Q: The target is arsenate reductase (glutaredoxin) from Gammaproteobacteria.

Target sequence: MKIYFNPNCSKCRHAVAQLDENGTEYEVVRYLEDPISPAEVSDLIDMLADPLEDLVRKDQHFRDLGLVASDYLTKEAVVSLLSTHPKLMQRPIIVRDGVAAIARTPEKVEELAS

Starting antibody Fv, numbered sequentially along each chain: VH: QVQLQESGGGLVNLGGSMTLSCVASGFTSFTSAMSWVRQTPEKTLELVAAIKNNDGETYYPDTLKGRVTISRDNAKKTLYLQMSSLNFEDTALYYCARPLVFPLPFAYWGQGTTVTVSS VL: DIELTQSPPSLPVSLGDQVSISCRSSQSVLRDPGSSFLHWYLQKPGQSPKLVIYKVKNRFSGVPDRFSGSGSGTDFTLKISRVAAEDLGLYFCSQTVQYPWTFGSGTKLEIK

A: All structures and outcomes here come from computational predictions of the interface, not from measurements.

Q: What happens with light-chain K to W at position 55, in CDR-L2?

A: Predicted binding is greatly reduced. K55 hydrogen-bonds to the backbone of target I45, D46 and L48, where a helix gives way to a loop. With tryptophan, the antibody cannot be placed reliably on the target.

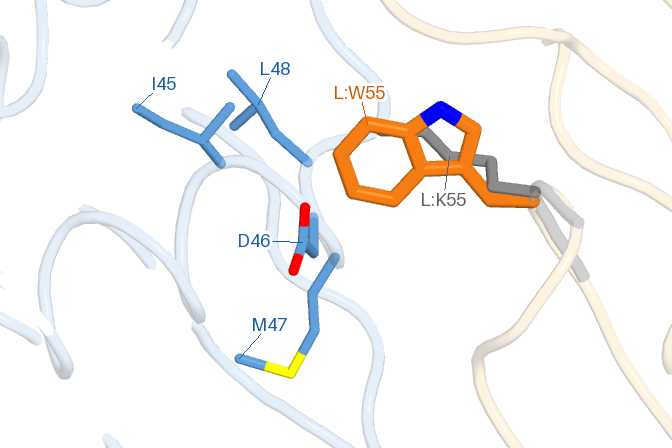
Light-chain K to W at position 55, overlaid on the parent pose near target I45, D46 and L48, with the old side chain gray, the new orange and target residues blue. In every panel, a dashed line is a polar contact in that particular model; the text counts only contacts that most of the models share.

Q: And light-chain K to V at position 55?

A: This is a much poorer predicted binder, again with an uncertain pose. Valine's side chain cannot donate hydrogen bonds, and its small size suggests that bulk alone does not explain the tryptophan result.

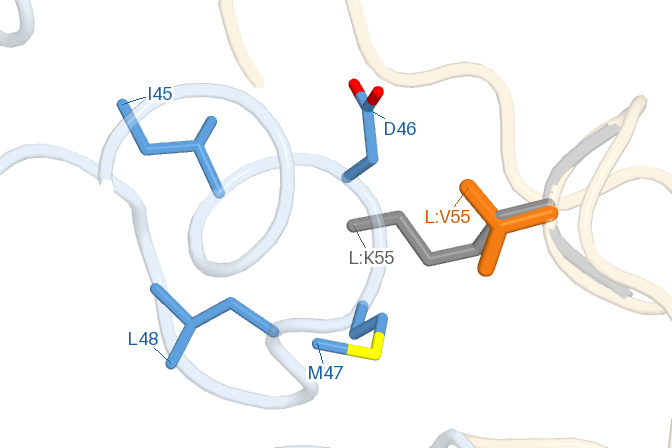
Light-chain K to V at position 55, overlaid on the parent pose near target I45, D46 and L48.

Q: What about light-chain K to F at position 55?

A: It is predicted to weaken binding severely, and no dependable pose emerges. All three replacements remove lysine's charged amino group, which probably suits the backbone carbonyls exposed at the target helix's end. K55 stays.

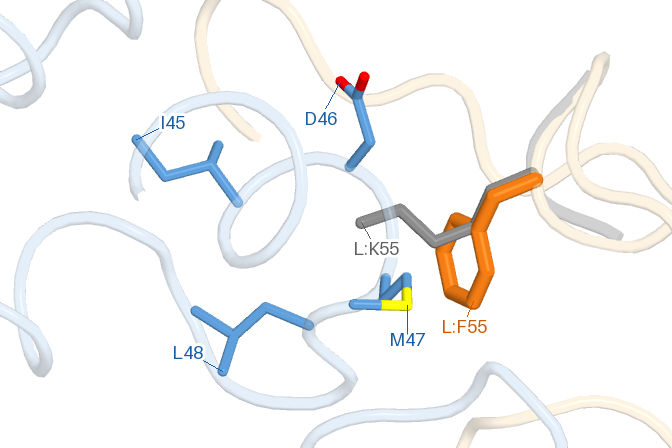
Light-chain K to F at position 55, overlaid on the parent pose near target I45, D46 and L48.

Q: What comes of heavy-chain K to E at position 52 with light-chain D to F at position 32?

A: Predicted binding is improved, and both mutations enter the parent sequence. Heavy-chain position 52, in CDR-H2, has no consistent target contact before or after. In CDR-L1, D32 rests against target P51, whereas F32 covers both D50 and P51. Light-chain K57 also gains packing against target D46. Aromatic rings pair well with proline, and removing an acid near D50 may ease repulsion, but this design cannot separate the two mutations.

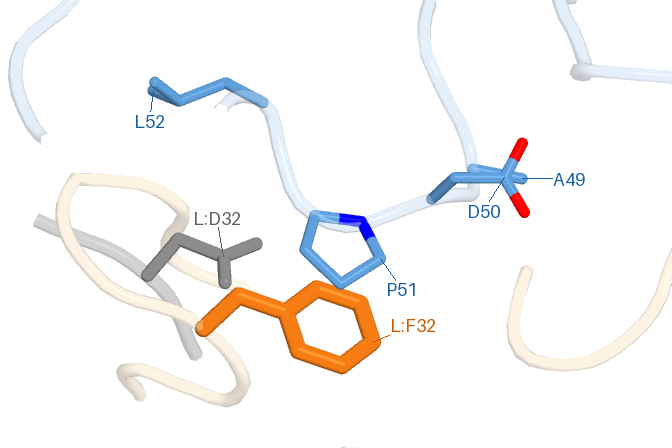
Light-chain D to F at position 32, beside target D50 and P51.

Q: How does light-chain S to L at position 35, in CDR-L1, fare?

A: The predicted effect is strongly negative. Serine only grazes target L52, and leucine grazes D50 and L52. These faint contacts do not explain the loss.

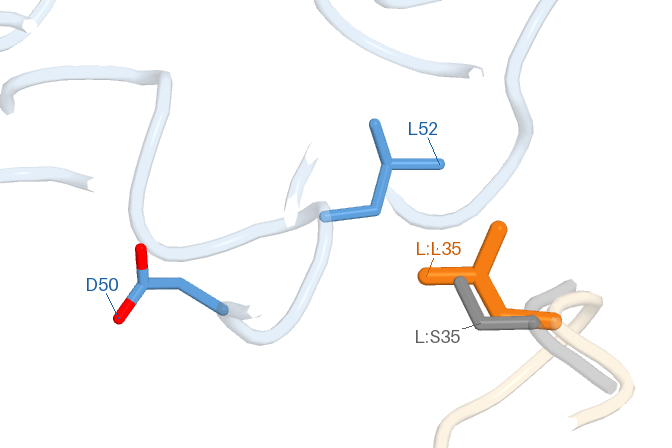
Light-chain S to L at position 35, beside target D50 and L52.

Q: And heavy-chain T to K at position 28, in CDR-H1?

A: Predicted binding is essentially unchanged. Threonine brushes target S114, while lysine reaches the backbone of target N22. That hydrogen bond may barely repay the cost of restraining a flexible side chain. The parent sequence keeps T28.

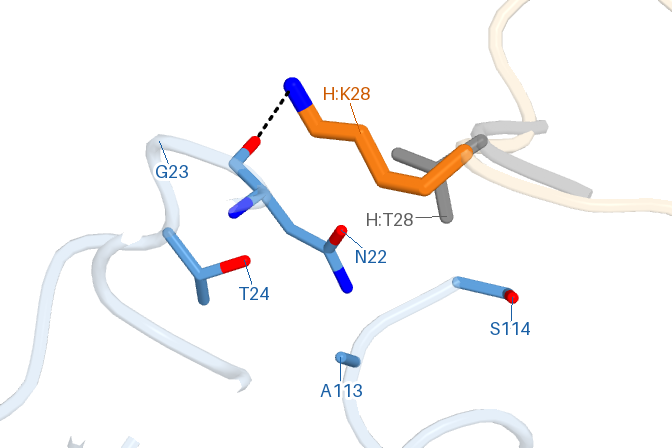
Heavy-chain T to K at position 28, near target N22 and S114.

Q: What does light-chain S to G at position 61, in CDR-L2, do?

A: It is predicted to strengthen binding and is carried forward. Serine lies against target D97, whereas glycine forms a backbone-to-backbone hydrogen bond with it. Losing the side chain may let the two loops fit more closely. Light-chain F60 also gains packing on target V99, and heavy-chain T28 on target N22.

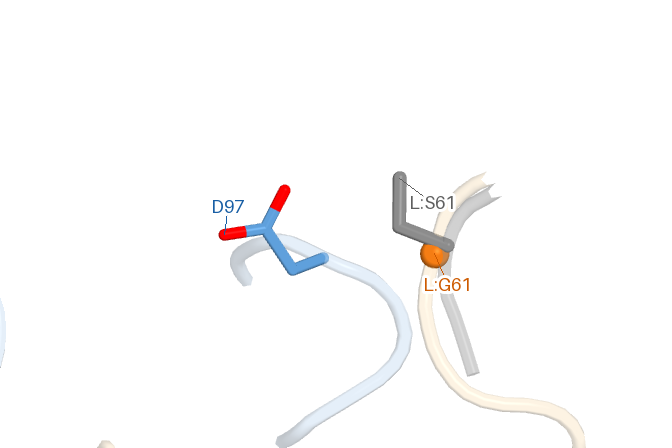
Light-chain S to G at position 61, beside target D97.

Q: What about heavy-chain P to S at position 103, in CDR-H3?

A: This is predicted to be very harmful. Proline makes only slight contact with target A49 in the parent sequence, yet the serine design has no reliable pose. Proline's rigidity may shape the loop so its neighbors can reach the target.

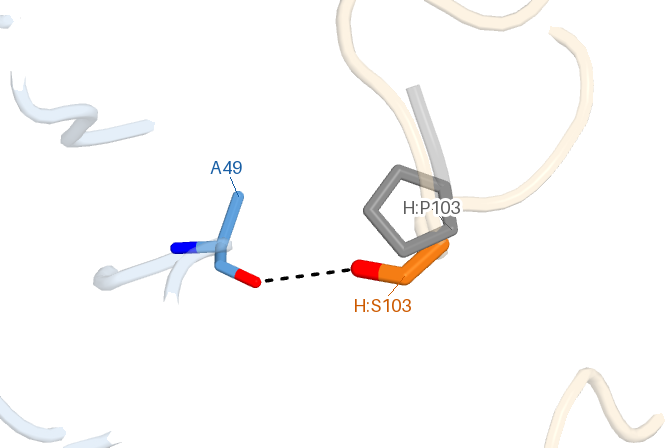
Heavy-chain P to S at position 103, near target A49.

Q: How about heavy-chain F to Y at position 27 with light-chain N to K at position 58?

A: Predicted binding is sharply reduced. Either ring in CDR-H1 packs against target S114. In CDR-L2, N58 hydrogen-bonds to the target D46 backbone; lysine instead lies against D46 and forms a salt bridge with target D43.

Elsewhere, heavy-chain R98 gains a hydrogen bond to target S114, but heavy-chain S29 loses its bond to target E110, and light-chain Y54 and K57 lose packing on target G98 and D46. Neither mutation can be blamed individually.

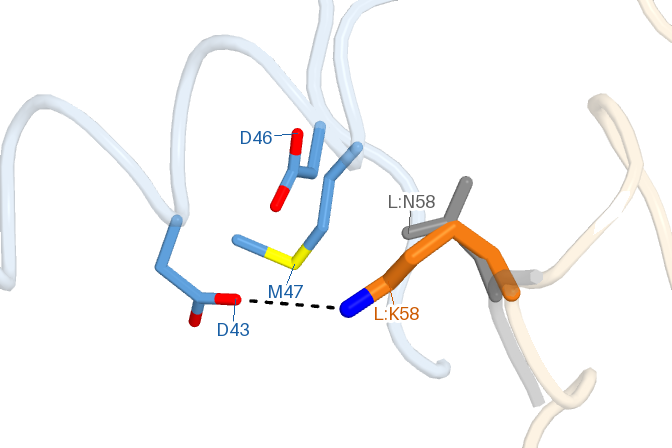
Light-chain N to K at position 58, near target D43 and D46.

Q: And heavy-chain T to R at position 28 with heavy-chain N to D at position 54?

A: The pair makes a poorer predicted binder. T28 now touches target N22 and hydrogen-bonds to target E110. Arginine packs on both and bonds to the N22 backbone, but loses the E110 bond. In CDR-H2, aspartate loses asparagine's faint contact with target E107, possibly through charge repulsion. Either mutation could be responsible.

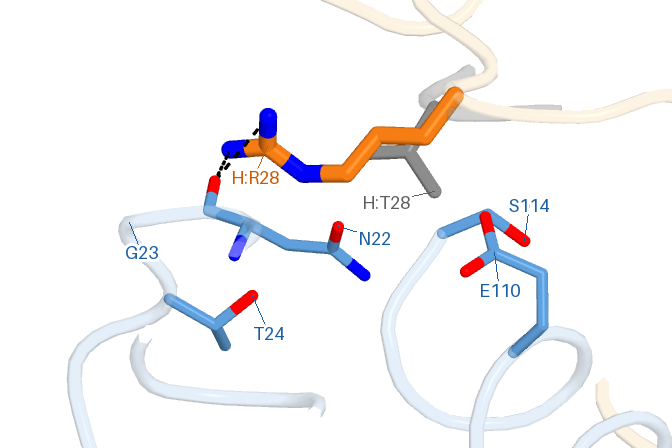
Heavy-chain T to R at position 28, near target N22 and E110.

Q: What of heavy-chain T to H at position 28 with light-chain N to K at position 58?

A: The predicted effect is heavily negative. Histidine keeps the target N22 contact but loses the E110 bond, and heavy-chain S32 comes away from target E111. Light-chain K58 again trades the target D46 backbone bond for a D43 salt bridge, while light-chain K57 loses packing. Both designs with K58 fare badly, which casts suspicion on it without isolating it.

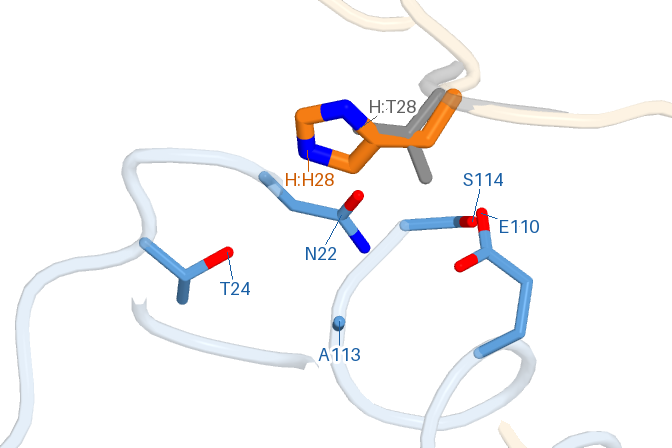
Heavy-chain T to H at position 28, near target N22 and E110.

Q: What happens with light-chain F to S at position 32?

A: It is predicted to weaken binding considerably. The ring's packing on target D50 and P51 gives way to glancing contacts with P51, L52 and E53. Serine is probably too small to cover this loop, and new contacts from heavy-chain V2 and light-chain Y54 do not compensate.

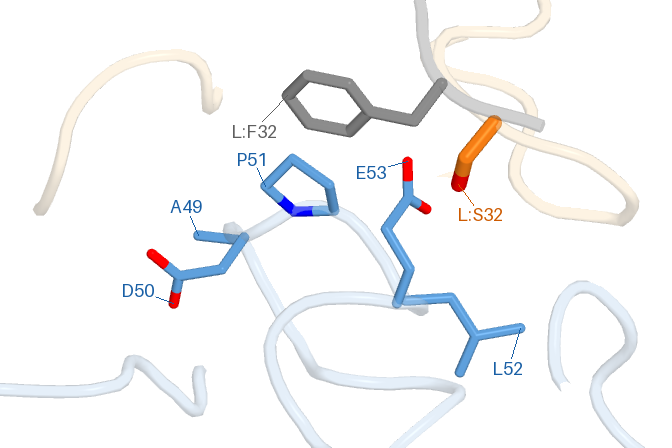
Light-chain F to S at position 32, beside target D50, P51, L52 and E53.

Q: And light-chain F to M at position 32?

A: Predicted binding is again much reduced. Methionine still packs on target D50 and P51, so the contacts alone do not explain this. A flat, rigid ring may fit better than a flexible chain.

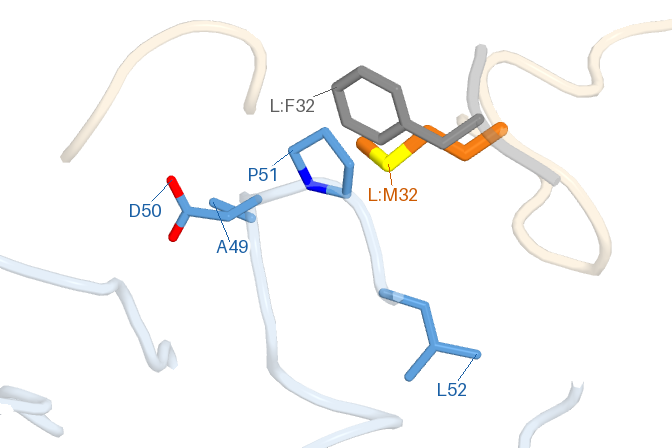
Light-chain F to M at position 32, beside target D50 and P51.

Q: What about light-chain P to V at position 33, in CDR-L1?

A: It is predicted to be harmless, but brings no clear gain and is not kept. Proline skims target L52, E53 and L73, and valine only L73, so this position seems peripheral.

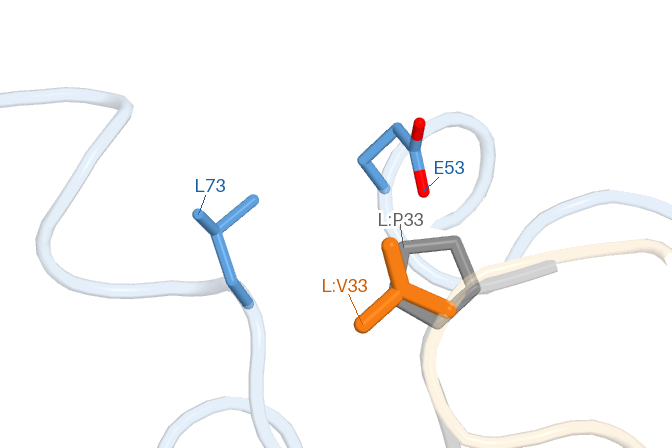
Light-chain P to V at position 33, near target E53 and L73.

Q: How does heavy-chain T to F at position 28 fare with light-chain F to L at position 32?

A: Predicted binding is reduced. Heavy-chain F28 gives up target N22 and E110 and merely brushes S114. Light-chain L32 loses target D50 and P51, finding no lasting replacement. Heavy-chain S29 and F102 also lose backbone hydrogen bonds to target E110 and E111. The result fits a preference for a ring at light-chain position 32, though either mutation may contribute.

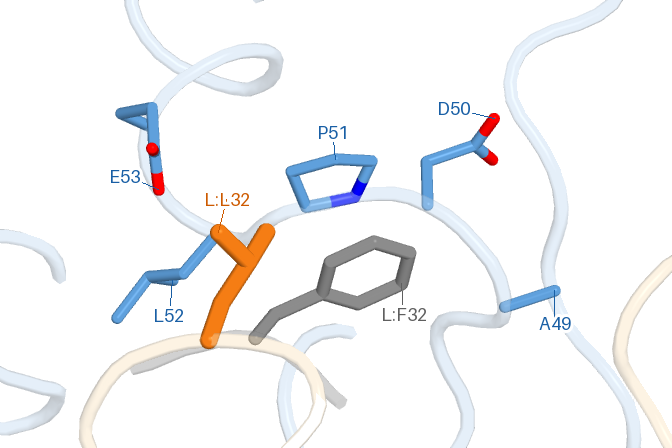
Light-chain F to L at position 32, near target D50 and P51.

Q: What does heavy-chain L to R at position 100, in CDR-H3, do?

A: It yields a better predicted binder and becomes the parent sequence. Leucine packs on target R96 and V99. Arginine keeps both, adds packing and a salt bridge with target D97, and hydrogen-bonds to the backbone of target E111 and S114. Its long stem apparently substitutes for leucine while its charged tip finds oxygen partners, outweighing the like charge of R96.

Heavy-chain R98 gains a bond to target S114, and heavy-chain Y108 switches from S114 to D97, though heavy-chain T28 and S32 lose some packing.

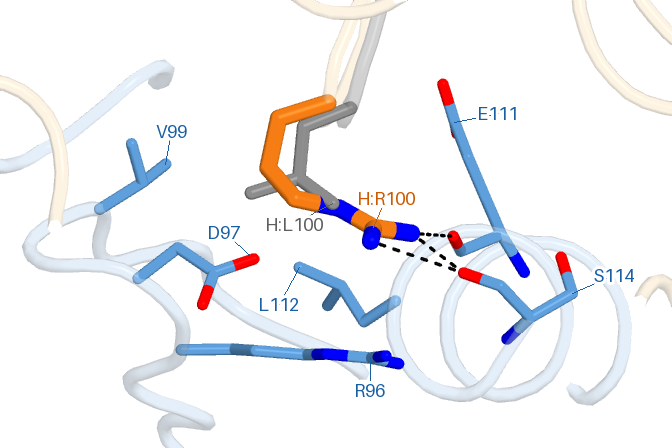
Heavy-chain L to R at position 100, among target R96, D97, V99, E111 and S114.

Q: And light-chain S to R at position 35?

A: Predicted binding stays about level, so serine remains. Serine has no stable target contact here, while arginine packs on target I45 and bonds to its backbone. However, light-chain K55 loses its own I45 bond and light-chain K57 loses packing on target D46, suggesting an exchange with no net gain.

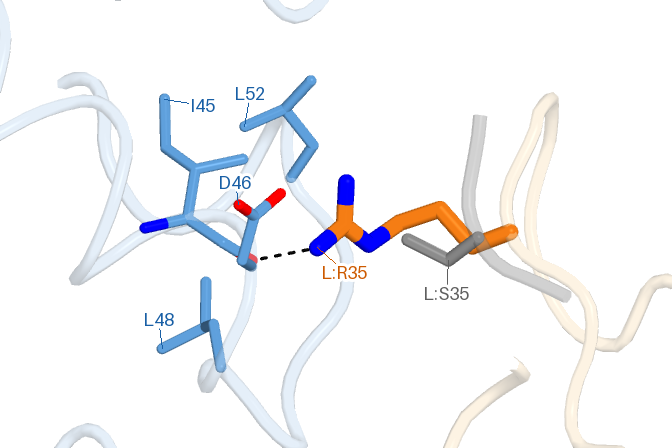
Light-chain S to R at position 35, near target I45 and D46.

Q: Which design is best overall?

A: It combines heavy-chain K to E at position 52 and L to R at position 100 with light-chain D to F at position 32 and S to G at position 61. Its modelled interface is confident, and predicted binding is greatly improved over the start.

Final sequence: VH: QVQLQESGGGLVNLGGSMTLSCVASGFTSFTSAMSWVRQTPEKTLELVAAIENNDGETYYPDTLKGRVTISRDNAKKTLYLQMSSLNFEDTALYYCARPRVFPLPFAYWGQGTTVTVSS VL: DIELTQSPPSLPVSLGDQVSISCRSSQSVLRFPGSSFLHWYLQKPGQSPKLVIYKVKNRFGGVPDRFSGSGSGTDFTLKISRVAAEDLGLYFCSQTVQYPWTFGSGTKLEIK

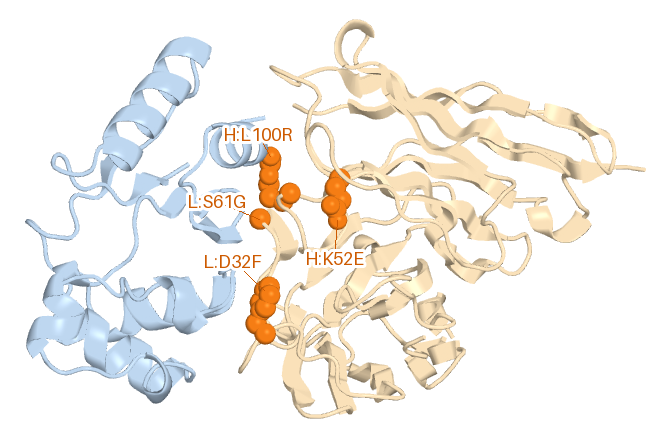
The final complex, with the target pale blue, the antibody pale orange and side chains differing from the start as orange spheres.

Q: What does this target want from a binder?

A: The predictions favor hydrogen bonds to its exposed backbone: from light-chain K55 and N58 around target D46, from the backbone of a small light-chain G61 at target D97, and from heavy-chain R98 and R100 near target E111 and S114, with R100 also pairing with D97's charge. They favor an aromatic ring at light-chain position 32 against target D50 and P51, and proline at heavy-chain position 103, between the nonpolar V101 and L104 that pack on target L112, A49 and V99.

They disfavor hydrophobic replacements for light-chain K55, serine or methionine at light-chain position 32, leucine at light-chain position 35 and, less certainly, lysine at light-chain position 58. A new salt bridge or hydrogen bond is no guarantee of better predicted binding when it displaces an existing one.